# Reading a Designed Interface: Substitutions in a Minibinder

The target is a SMI1/KNR4 family protein from *Pseudoalteromonas*, and the binder is a minibinder of 63 residues.

Target sequence: MEIRNSYPKLSTKKILEKFSLYGLTPPKEYTNFLEKYNGGYPEVECEYVDKEDDEYTIPLDCFYGISDTDTSISIFARRGFLSGSLPNQLLPIAGDGIGNEICLGVEGEFFGKVYFWNKDGEAQSQEEVNFSNVELITDSFDLFLLSLTPI

Starting binder sequence: MSPREVIVVKDEEEVEEVKREIRREIPGAVIHQKQHSPNTVLLYVRKKGSPHQPYLRYQVRFR

The predicted pose of the binder on its target:
């Protein structure tokens, strides 16, 4: 997979330091991916294809990355924008270009799994945040990457 | 109409007819149109109120 317009490369140490500022430790396979590609846009347009029903897909617009100076595809800037709507157990890692989020579980039973968060059912306040608009799509980040198919 | 088949149309008016047919088959469908190439658009379709499902994707090609 070729990815364009990544943020500047970061060492593993810098990635882990950034996550620790938010009280998080990322899965190693996602850390490895971020070290290789710090966000960006796939050169070949692709989509996640559901393994059980290949008529169902999610377009992949971009992967988010770590940046202190640019917010356009920043993981933590987007998490901040979604505060009060997105469950804290989920970290936005990629966008579908339609306004929904592909997320990585970062806490508890969600840890290391990949989810689709649908904005249509988003909470209107932090008290309303729940998982009714969240669907598990793969058991790991590497499985998510393996499920990506060129359009 | 099937998401697995490429739908061939002559113009944008026929794309709107495709959307109308989708809405007849899937009441309450939300349809997002995305340009794929100069002669191909993608329609990403969800049923409103079904937040757990990925999209059905239709490929529409201009002849």
């Amino acid at each position: 997979m070729e990815i364009r317009n990544s943020y500047p490369k970061l060492s593993t140490k810098k990635i882990l330091e950034k996550f620790s500022l938010y009280g998080l430790t990322p899965p190693k396979e996602y850390t490895n991916f971020l070290e290789k590609y710090n966000g960006g846009y796939p050169e070949v347009e692709c989509e996640y294809v559901d393994k059980e029903d290949d008529e169902y897909t999610i377009p992949l617009d971009c992967f988010y990355g770590i940046s202190d100076t640019d917010t356009s595809i920043s993981i933590f800037a987007r998490r901040g924008f979604l505060s009060g709507s997105l469950p804290n157990q989920l970290l936005p890692i990629a966008g579908d270009g339609i306004g929904n989020e592909i997320c990585l579980g970062v806490e508890g039973e969600f840890f290391g799994k990949v989810y689709f968060w649908n904005k249509d059912g988003e909470a209107q306040s932090q008290e309303e945040v729940n998982f009714s608009n969240v669907e598990l799509i793969t058991d790991s980040f590497d499985l998510f990457l393996l499920s990506l198919t060129p359009i | 109409m099937s998401p697995r088949e490429v739908i061939v149309v002559k113009d944008e008016e026929e794309v709107e007819e495709v959307k109308r047919e989708i809405r007849r088959e899937i009441p309450g469908a939300v349809i997002h149109q995305k340009q794929h190439s100069p002669n191909t658009v993608l329609l990403y379709v969800r049923k409103k109120g079904s937040p757990h499902q990925p999209y059905l994707r239709y490929q529409v090609r201009f002849r």

Every structure and every outcome below is computed; no binding has been measured.

## Tyr55 to Arg

The first variant replaces the binder's Tyr55, in strand 4, with arginine. Predicted binding is sharply reduced, and the starting design remains the current lead.

In that lead, Tyr55 pairs backbone to backbone with the target's Thr57, packs against Pro59, Ile98 and Phe116, and hydrogen-bonds to Asp96 and Asn100. The model finds no reliable placement for Arg55. A likely reason is that arginine, though able to hydrogen-bond, brings a charge and no aromatic ring to a largely nonpolar contact.

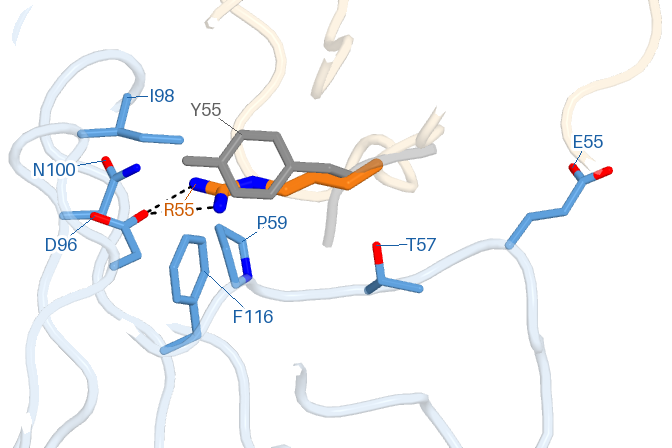
Tyr55 to Arg, with the old side chain in gray, the new one in orange and target residues, including Pro59, Ile98 and Phe116, in blue. In every panel, a dashed line is a polar contact in that particular model; the text counts only contacts that most of the models share.

## His32 to Tyr, His36 to Phe and Arg46 to Lys

This variant changes three strand residues of the binder: His32 and His36 in strand 2, and Arg46 in strand 3. Predicted binding is reduced, so none of the three is carried forward.

In the lead, His32 packs on the target's Ile98. His36 hydrogen-bonds to Glu45 and also touches Ile151, while Arg46 forms a salt bridge with Asp120. The new side chains have no dependable modelled positions. Phenylalanine cannot replace the side-chain hydrogen bond to Glu45, which may contribute, but the three effects cannot be separated.

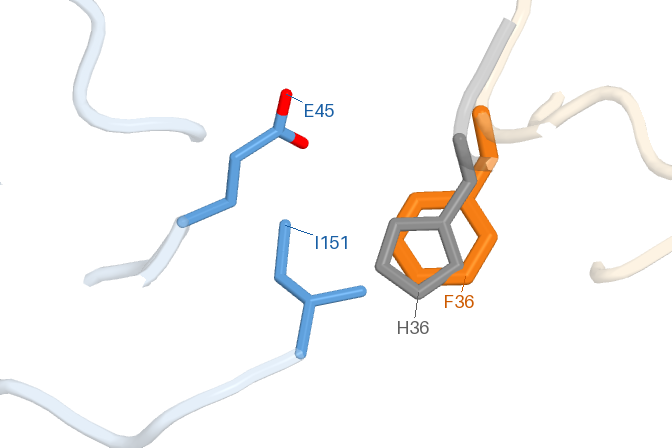
His36 to Phe, drawn with the target's Glu45 and Ile151.

## Leu56 to Ile

Here a single strand 4 residue of the binder, Leu56, becomes isoleucine. Predicted binding is reduced, and leucine stays in the lead.

Leu56 packs on the target's Glu55 and Tyr56. Isoleucine is equally nonpolar and the same size, differing only in where its chain branches. The pose of the variant is uncertain, and the known contacts do not explain the loss.

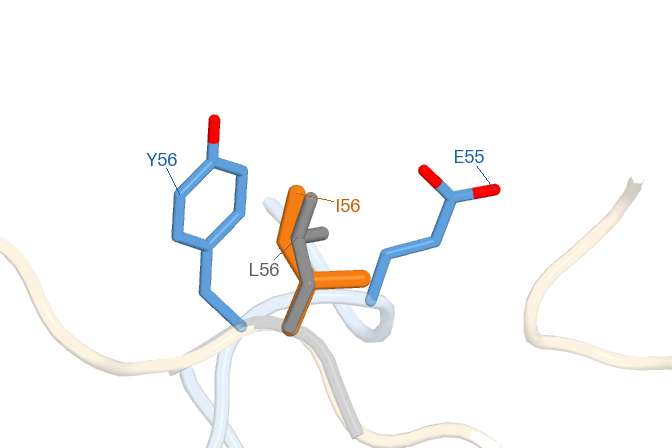
Leu56 to Ile, beside the target's Glu55 and Tyr56.

## Gln53 to Glu

Gln53 lies in the binder loop before strand 4, and this variant makes it glutamate. Predicted binding is reduced; the lead keeps glutamine.

The backbone of Gln53 hydrogen-bonds to the target's Glu135. The substitution puts a negative side chain close to that negative residue, so repulsion is a plausible cause. The variant's own contacts cannot be read with confidence.

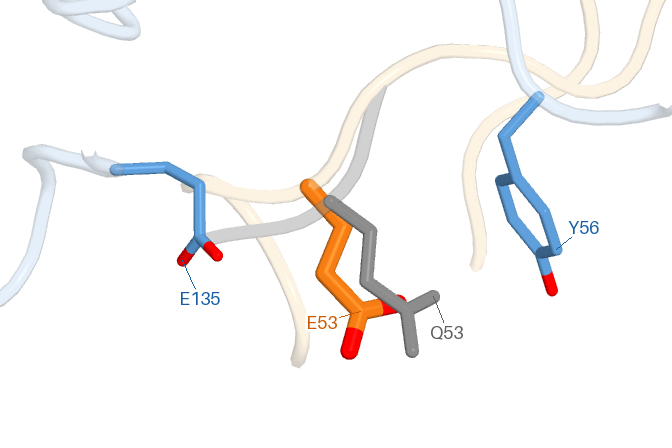
Gln53 to Glu, with the target's Tyr56 and Glu135.

## Lys34 to Tyr and Gln53 to Asp

The next variant pairs a strand 2 substitution, Lys34 to Tyr, with another acidic residue at loop position 53. Predicted binding is reduced again, and the lead is unchanged.

Lys34 forms a salt bridge with the target's Glu45, which the uncharged tyrosine cannot do. Asp53, like glutamate before it, would sit near Glu135. Either change could be responsible, and without a trustworthy pose the two cannot be told apart.

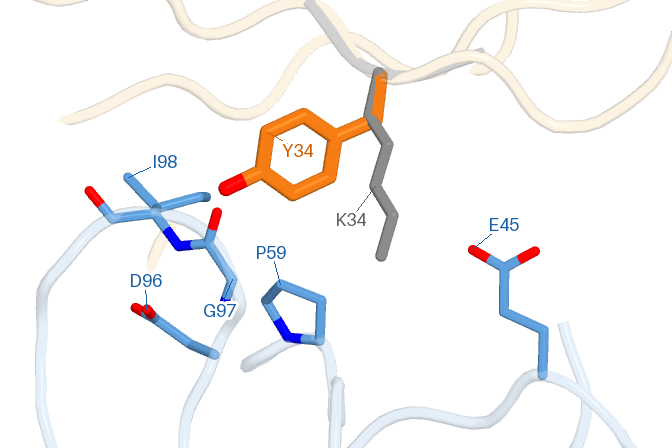
Lys34 to Tyr, laid onto the earlier design's pose, near the target's Glu45, Pro59, Asp96 and Ile98.

## Arg4 to Gln and Arg57 to Lys

Two binder arginines change together: Arg4, in a loop near the start of the chain, and Arg57, in strand 4. Predicted binding is sharply reduced, so both arginines stay.

Arg4 forms a salt bridge with the target's Asp54, and Arg57 forms one with Glu47 while packing against it. Glutamine gives up its charge; lysine keeps it on a differently shaped side chain. No firm placement emerges for either, so how the loss divides between them is unknown.

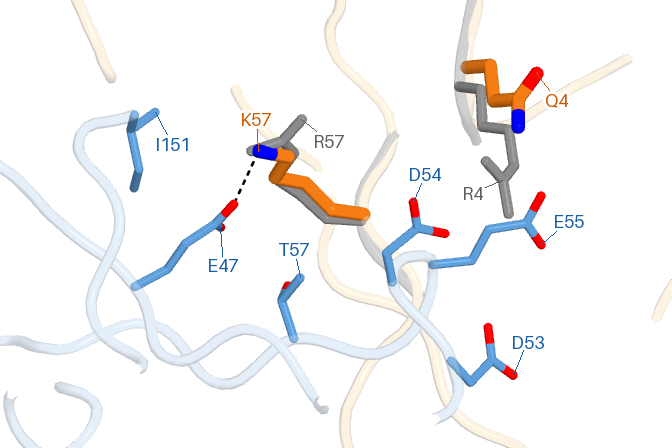
Arg4 to Gln and Arg57 to Lys, with the target's Glu47, Asp54 and Glu55 among the residues drawn.

## Arg4 to His, His52 to Asn and Pro54 to Arg

This variant alters three loop residues of the binder. Predicted binding is greatly improved, and all three substitutions enter the current lead.

His4 loses the salt bridge with the target's Asp54 and packs on Glu55 instead. Asn52 gives up the contacts of His52 with Ser132 and rests on Tyr56. Pro54 had packed on Tyr56, Thr57 and Ile58; Arg54 keeps the contacts with Tyr56 and Ile58 and adds salt bridges with Asp53 and Glu135. Those new charge pairs are the most evident gain, though the three changes were never tested separately. Nearby, Gln53 gains hydrogen bonds to Asn118 and Ser132, while Tyr55 loses its contacts with Pro59 and Asp96.

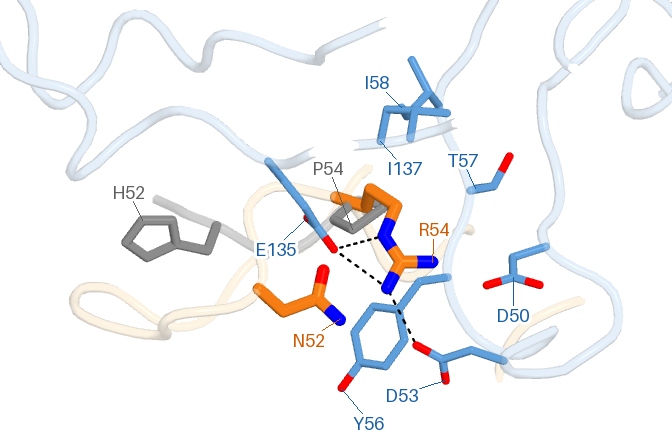
Pro54 to Arg and His52 to Asn, with the target's Asp53, Tyr56, Ile58 and Glu135 among the residues drawn.

## Tyr44 to Met, Arg54 to Tyr and Arg57 to Lys

Starting from the new lead, this variant changes Tyr44 in strand 3, the recently introduced Arg54, and Arg57 in strand 4. Predicted binding is sharply reduced, and all three reversals of character are dropped.

Tyr44 packs on the target's Thr57, Pro59 and Ile98. Methionine is nonpolar but lacks the aromatic ring, and tyrosine at 54 cannot form the salt bridges with Asp53 and Glu135. Either loss may matter, as may the change at 57, where Arg57 pairs with Glu47. The modelled pose is too uncertain to decide.

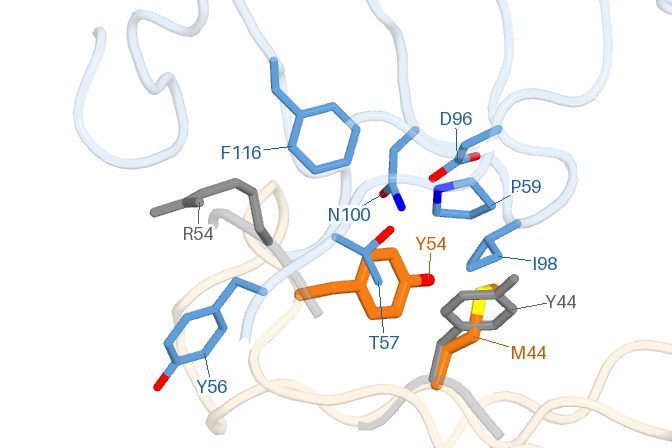
Arg54 to Tyr and Tyr44 to Met, laid onto the earlier design's pose, with the target's Tyr56, Thr57, Pro59 and Ile98 among the residues drawn.

## Gln53 to Leu

Position 53 now receives a nonpolar residue, leucine. Predicted binding is improved, and Leu53 joins the lead.

Gln53 had touched the target's Phe116, Asn118, Asn133 and Glu135, with a side-chain hydrogen bond to the backbone of Ser132. Leu53 gives up that bond and the backbone one to Glu135, but keeps the backbone bond to Asn118. It still packs on Phe116, Asn118 and Asn133, and now reaches Val134. Nonpolar contact with Phe116 and Val134 probably outweighs the lost polar contacts.

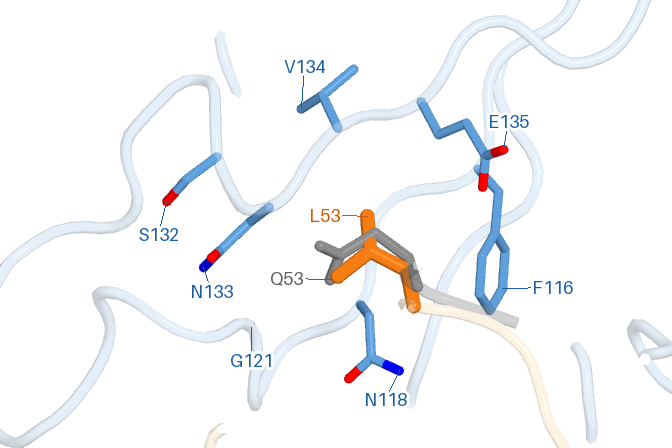
Gln53 to Leu, with the target's Phe116, Asn118, Asn133 and Val134 among the residues drawn.

## Gly49 to Lys, Tyr55 to Met and Gln59 to Phe

One central residue and two peripheral ones change here. Predicted binding is sharply reduced, and the lead stands.

Gly49, in a loop, and Gln59, in strand 4, make only marginal contact with the target's Glu122 and Ile151. Tyr55 does much more: it pairs with Thr57, packs on Ile98 and hydrogen-bonds to Asn100 and Asn118. Methionine has neither the ring nor the hydroxyl, making position 55 the likeliest source of the loss, although the combination does not prove it.

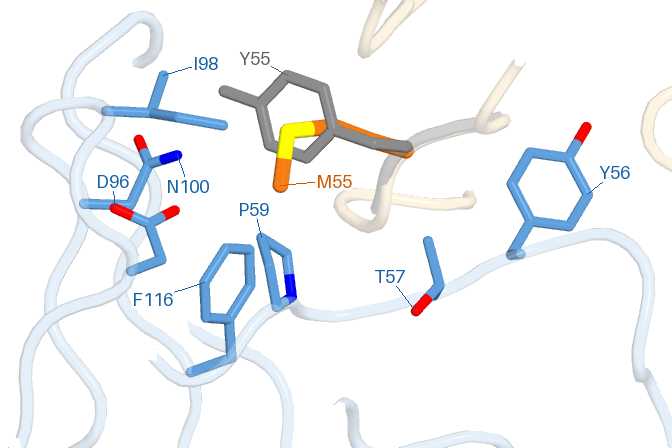
Tyr55 to Met, with the target's Thr57, Ile98, Asn100 and Phe116 among the residues drawn.

## His32 to Tyr

His32, in strand 2, is now changed to tyrosine alone. Predicted binding is essentially unchanged, and the lead retains histidine.

Both side chains pack on the target's Ile98. Since both are aromatic, either can plausibly supply this contact.

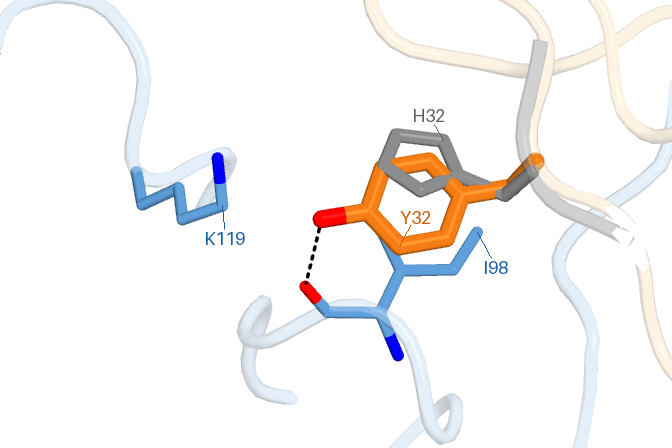
His32 to Tyr, beside the target's Ile98 and Lys119.

## Pro3 to Asn and Tyr44 to Val

This variant combines a loop substitution near the binder's start with one in strand 3. Predicted binding is sharply reduced; neither is kept.

Pro3 only grazes the target's Glu55, whereas Tyr44 packs on Thr57, Pro59 and Ile98. Valine is much smaller than tyrosine and would probably fill less of that surface. The pairing leaves some doubt about how much each change costs.

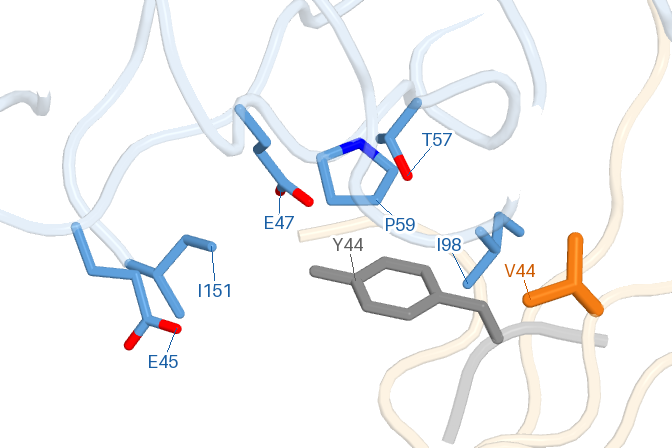
Tyr44 to Val, with the target's Thr57, Pro59 and Ile98 among the residues drawn.

## Arg54 to Glu, Tyr55 to Lys and Arg57 to Trp

Three neighboring binder residues change at once, from the loop into strand 4. Predicted binding is sharply reduced, and the lead is untouched.

Arg54 has a salt bridge with the target's Glu135, and Arg57 has one with Glu47. Glutamate reverses the first charge and tryptophan removes the second, while lysine takes away the aromatic ring of Tyr55. All three losses could contribute, and no reliable pose ranks them.

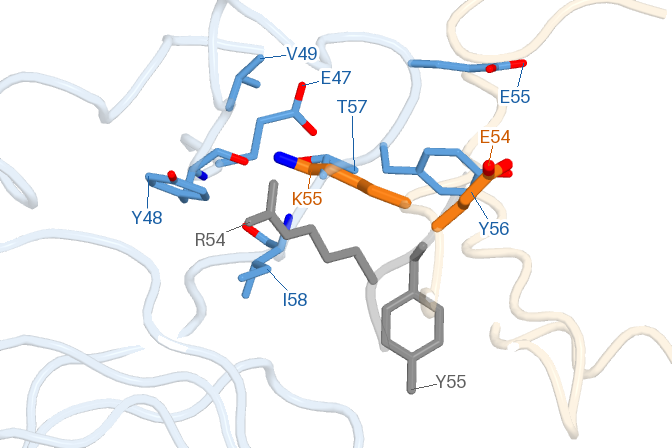
Tyr55 to Lys and Arg54 to Glu, laid onto the earlier design's pose, with the target's Glu47, Tyr56, Thr57 and Ile58 among the residues drawn.

## Leu42 to Asn and Leu56 to Ile

Isoleucine returns at position 56, this time with Leu42 in strand 3 changed to asparagine. Predicted binding is improved, and both substitutions are carried forward.

Ile56 keeps the contacts of Leu56 with the target's Glu55 and Tyr56, while Asn42 almost loses touch with Ile151. Elsewhere, the binder's Met1 gains contact with Val49 and a backbone pairing with Pro150. Lys34 exchanges its salt bridge with Glu45 for a hydrogen bond to the backbone of Asp96, and His4 loses hydrogen bonds to the backbone of Asp54 and Glu55. These mixed changes do not clearly explain the gain. Isoleucine alone reduced predicted binding in the starting design, so its effect may depend on its surroundings.

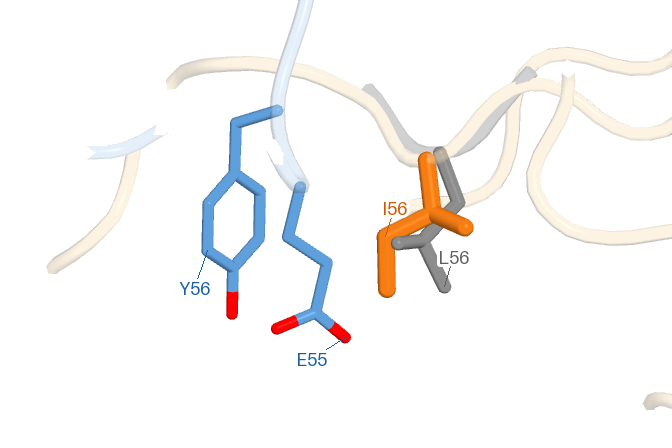
Leu56 to Ile, drawn with the target's Glu55 and Tyr56.

## Tyr55 to Ile

Tyr55 is changed alone once more, now to isoleucine. Predicted binding is sharply reduced, and tyrosine remains.

The lead's Tyr55 packs on the target's Ile98 and hydrogen-bonds to Asn100 and Asn118. Isoleucine is nonpolar but has no side-chain group for hydrogen bonding, and no ring. Grease alone, it seems, is not enough here.

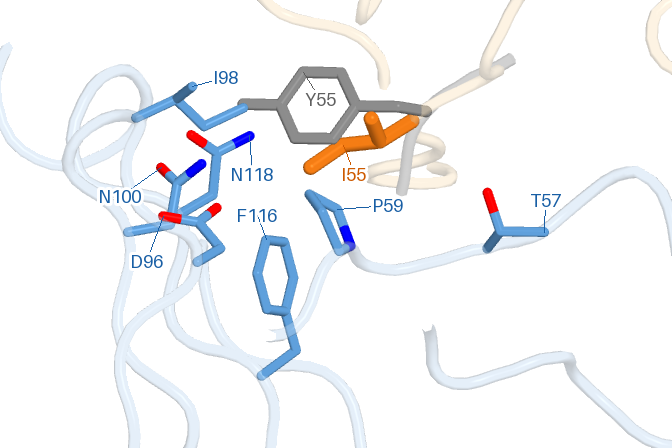
Tyr55 to Ile, with the target's Thr57, Ile98, Asn100 and Asn118 among the residues drawn.

## Val30 to Thr, His36 to Phe and Ile56 to Pro

This variant changes two strand 2 residues and one in strand 4. Predicted binding is sharply reduced, and none of the changes is adopted.

Val30 scarcely meets the target's Asp120. His36 hydrogen-bonds to Glu45, which phenylalanine cannot do through its side chain, and Ile56 packs on Glu55 and Tyr56. Proline often disrupts strands, so it is a strong suspect, but the effects remain entangled.

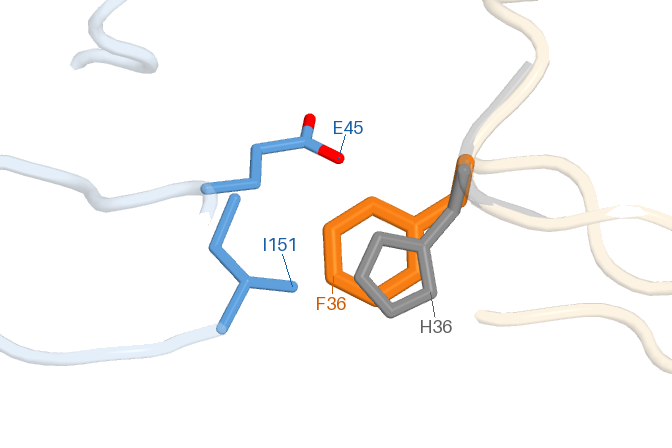
His36 to Phe, laid onto the earlier design's pose, with the target's Glu45 and Ile151.

## The final design

The best design overall is the lead carrying Arg4 to His, Leu42 to Asn, His52 to Asn, Gln53 to Leu, Pro54 to Arg and Leu56 to Ile. Its predicted binding is greatly improved over the start.

Final binder sequence: MSPHEVIVVKDEEEVEEVKREIRREIPGAVIHQKQHSPNTVNLYVRKKGSPNLRYIRYQVRFR

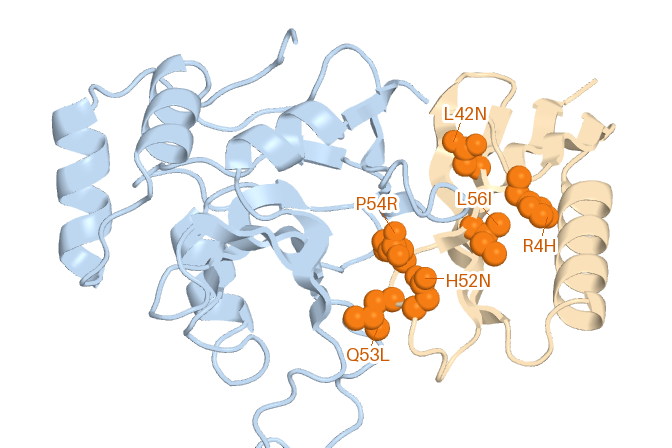
The whole final complex, with the target in pale blue, the binder in pale orange and the side chains that differ from the start as orange spheres.

## What this target wants from a binder

The predictions favor an aromatic, hydrogen-bonding anchor at binder position 55. Arginine and isoleucine each sharply reduce predicted binding on their own, and variants containing methionine or lysine there fare no better. Tyr44 appears to support it against the target's Pro59 and Ile98, though its replacements were tested only alongside other changes. Position 32 is more forgiving: histidine and tyrosine perform alike.

At position 53, the predictions favor leucine, facing Phe116 and Val134. Acidic residues are best avoided there: glutamate alone reduces predicted binding, and aspartate does so in combination. Next door, position 54 seems to want arginine, which can pair with the target's Asp53 and Glu135, but its benefit was never isolated. Keeping Arg57 opposite Glu47 and His36 opposite Glu45 is also prudent, with the same reservation.

Position 56 suits a branched nonpolar residue, but whether leucine or isoleucine is preferred appears to depend on the rest of the design; proline is a poor prospect. The broader lesson is to match positive charge to the target's acidic residues, place nonpolar side chains on its nonpolar patches, and retest a substitution when its surroundings change.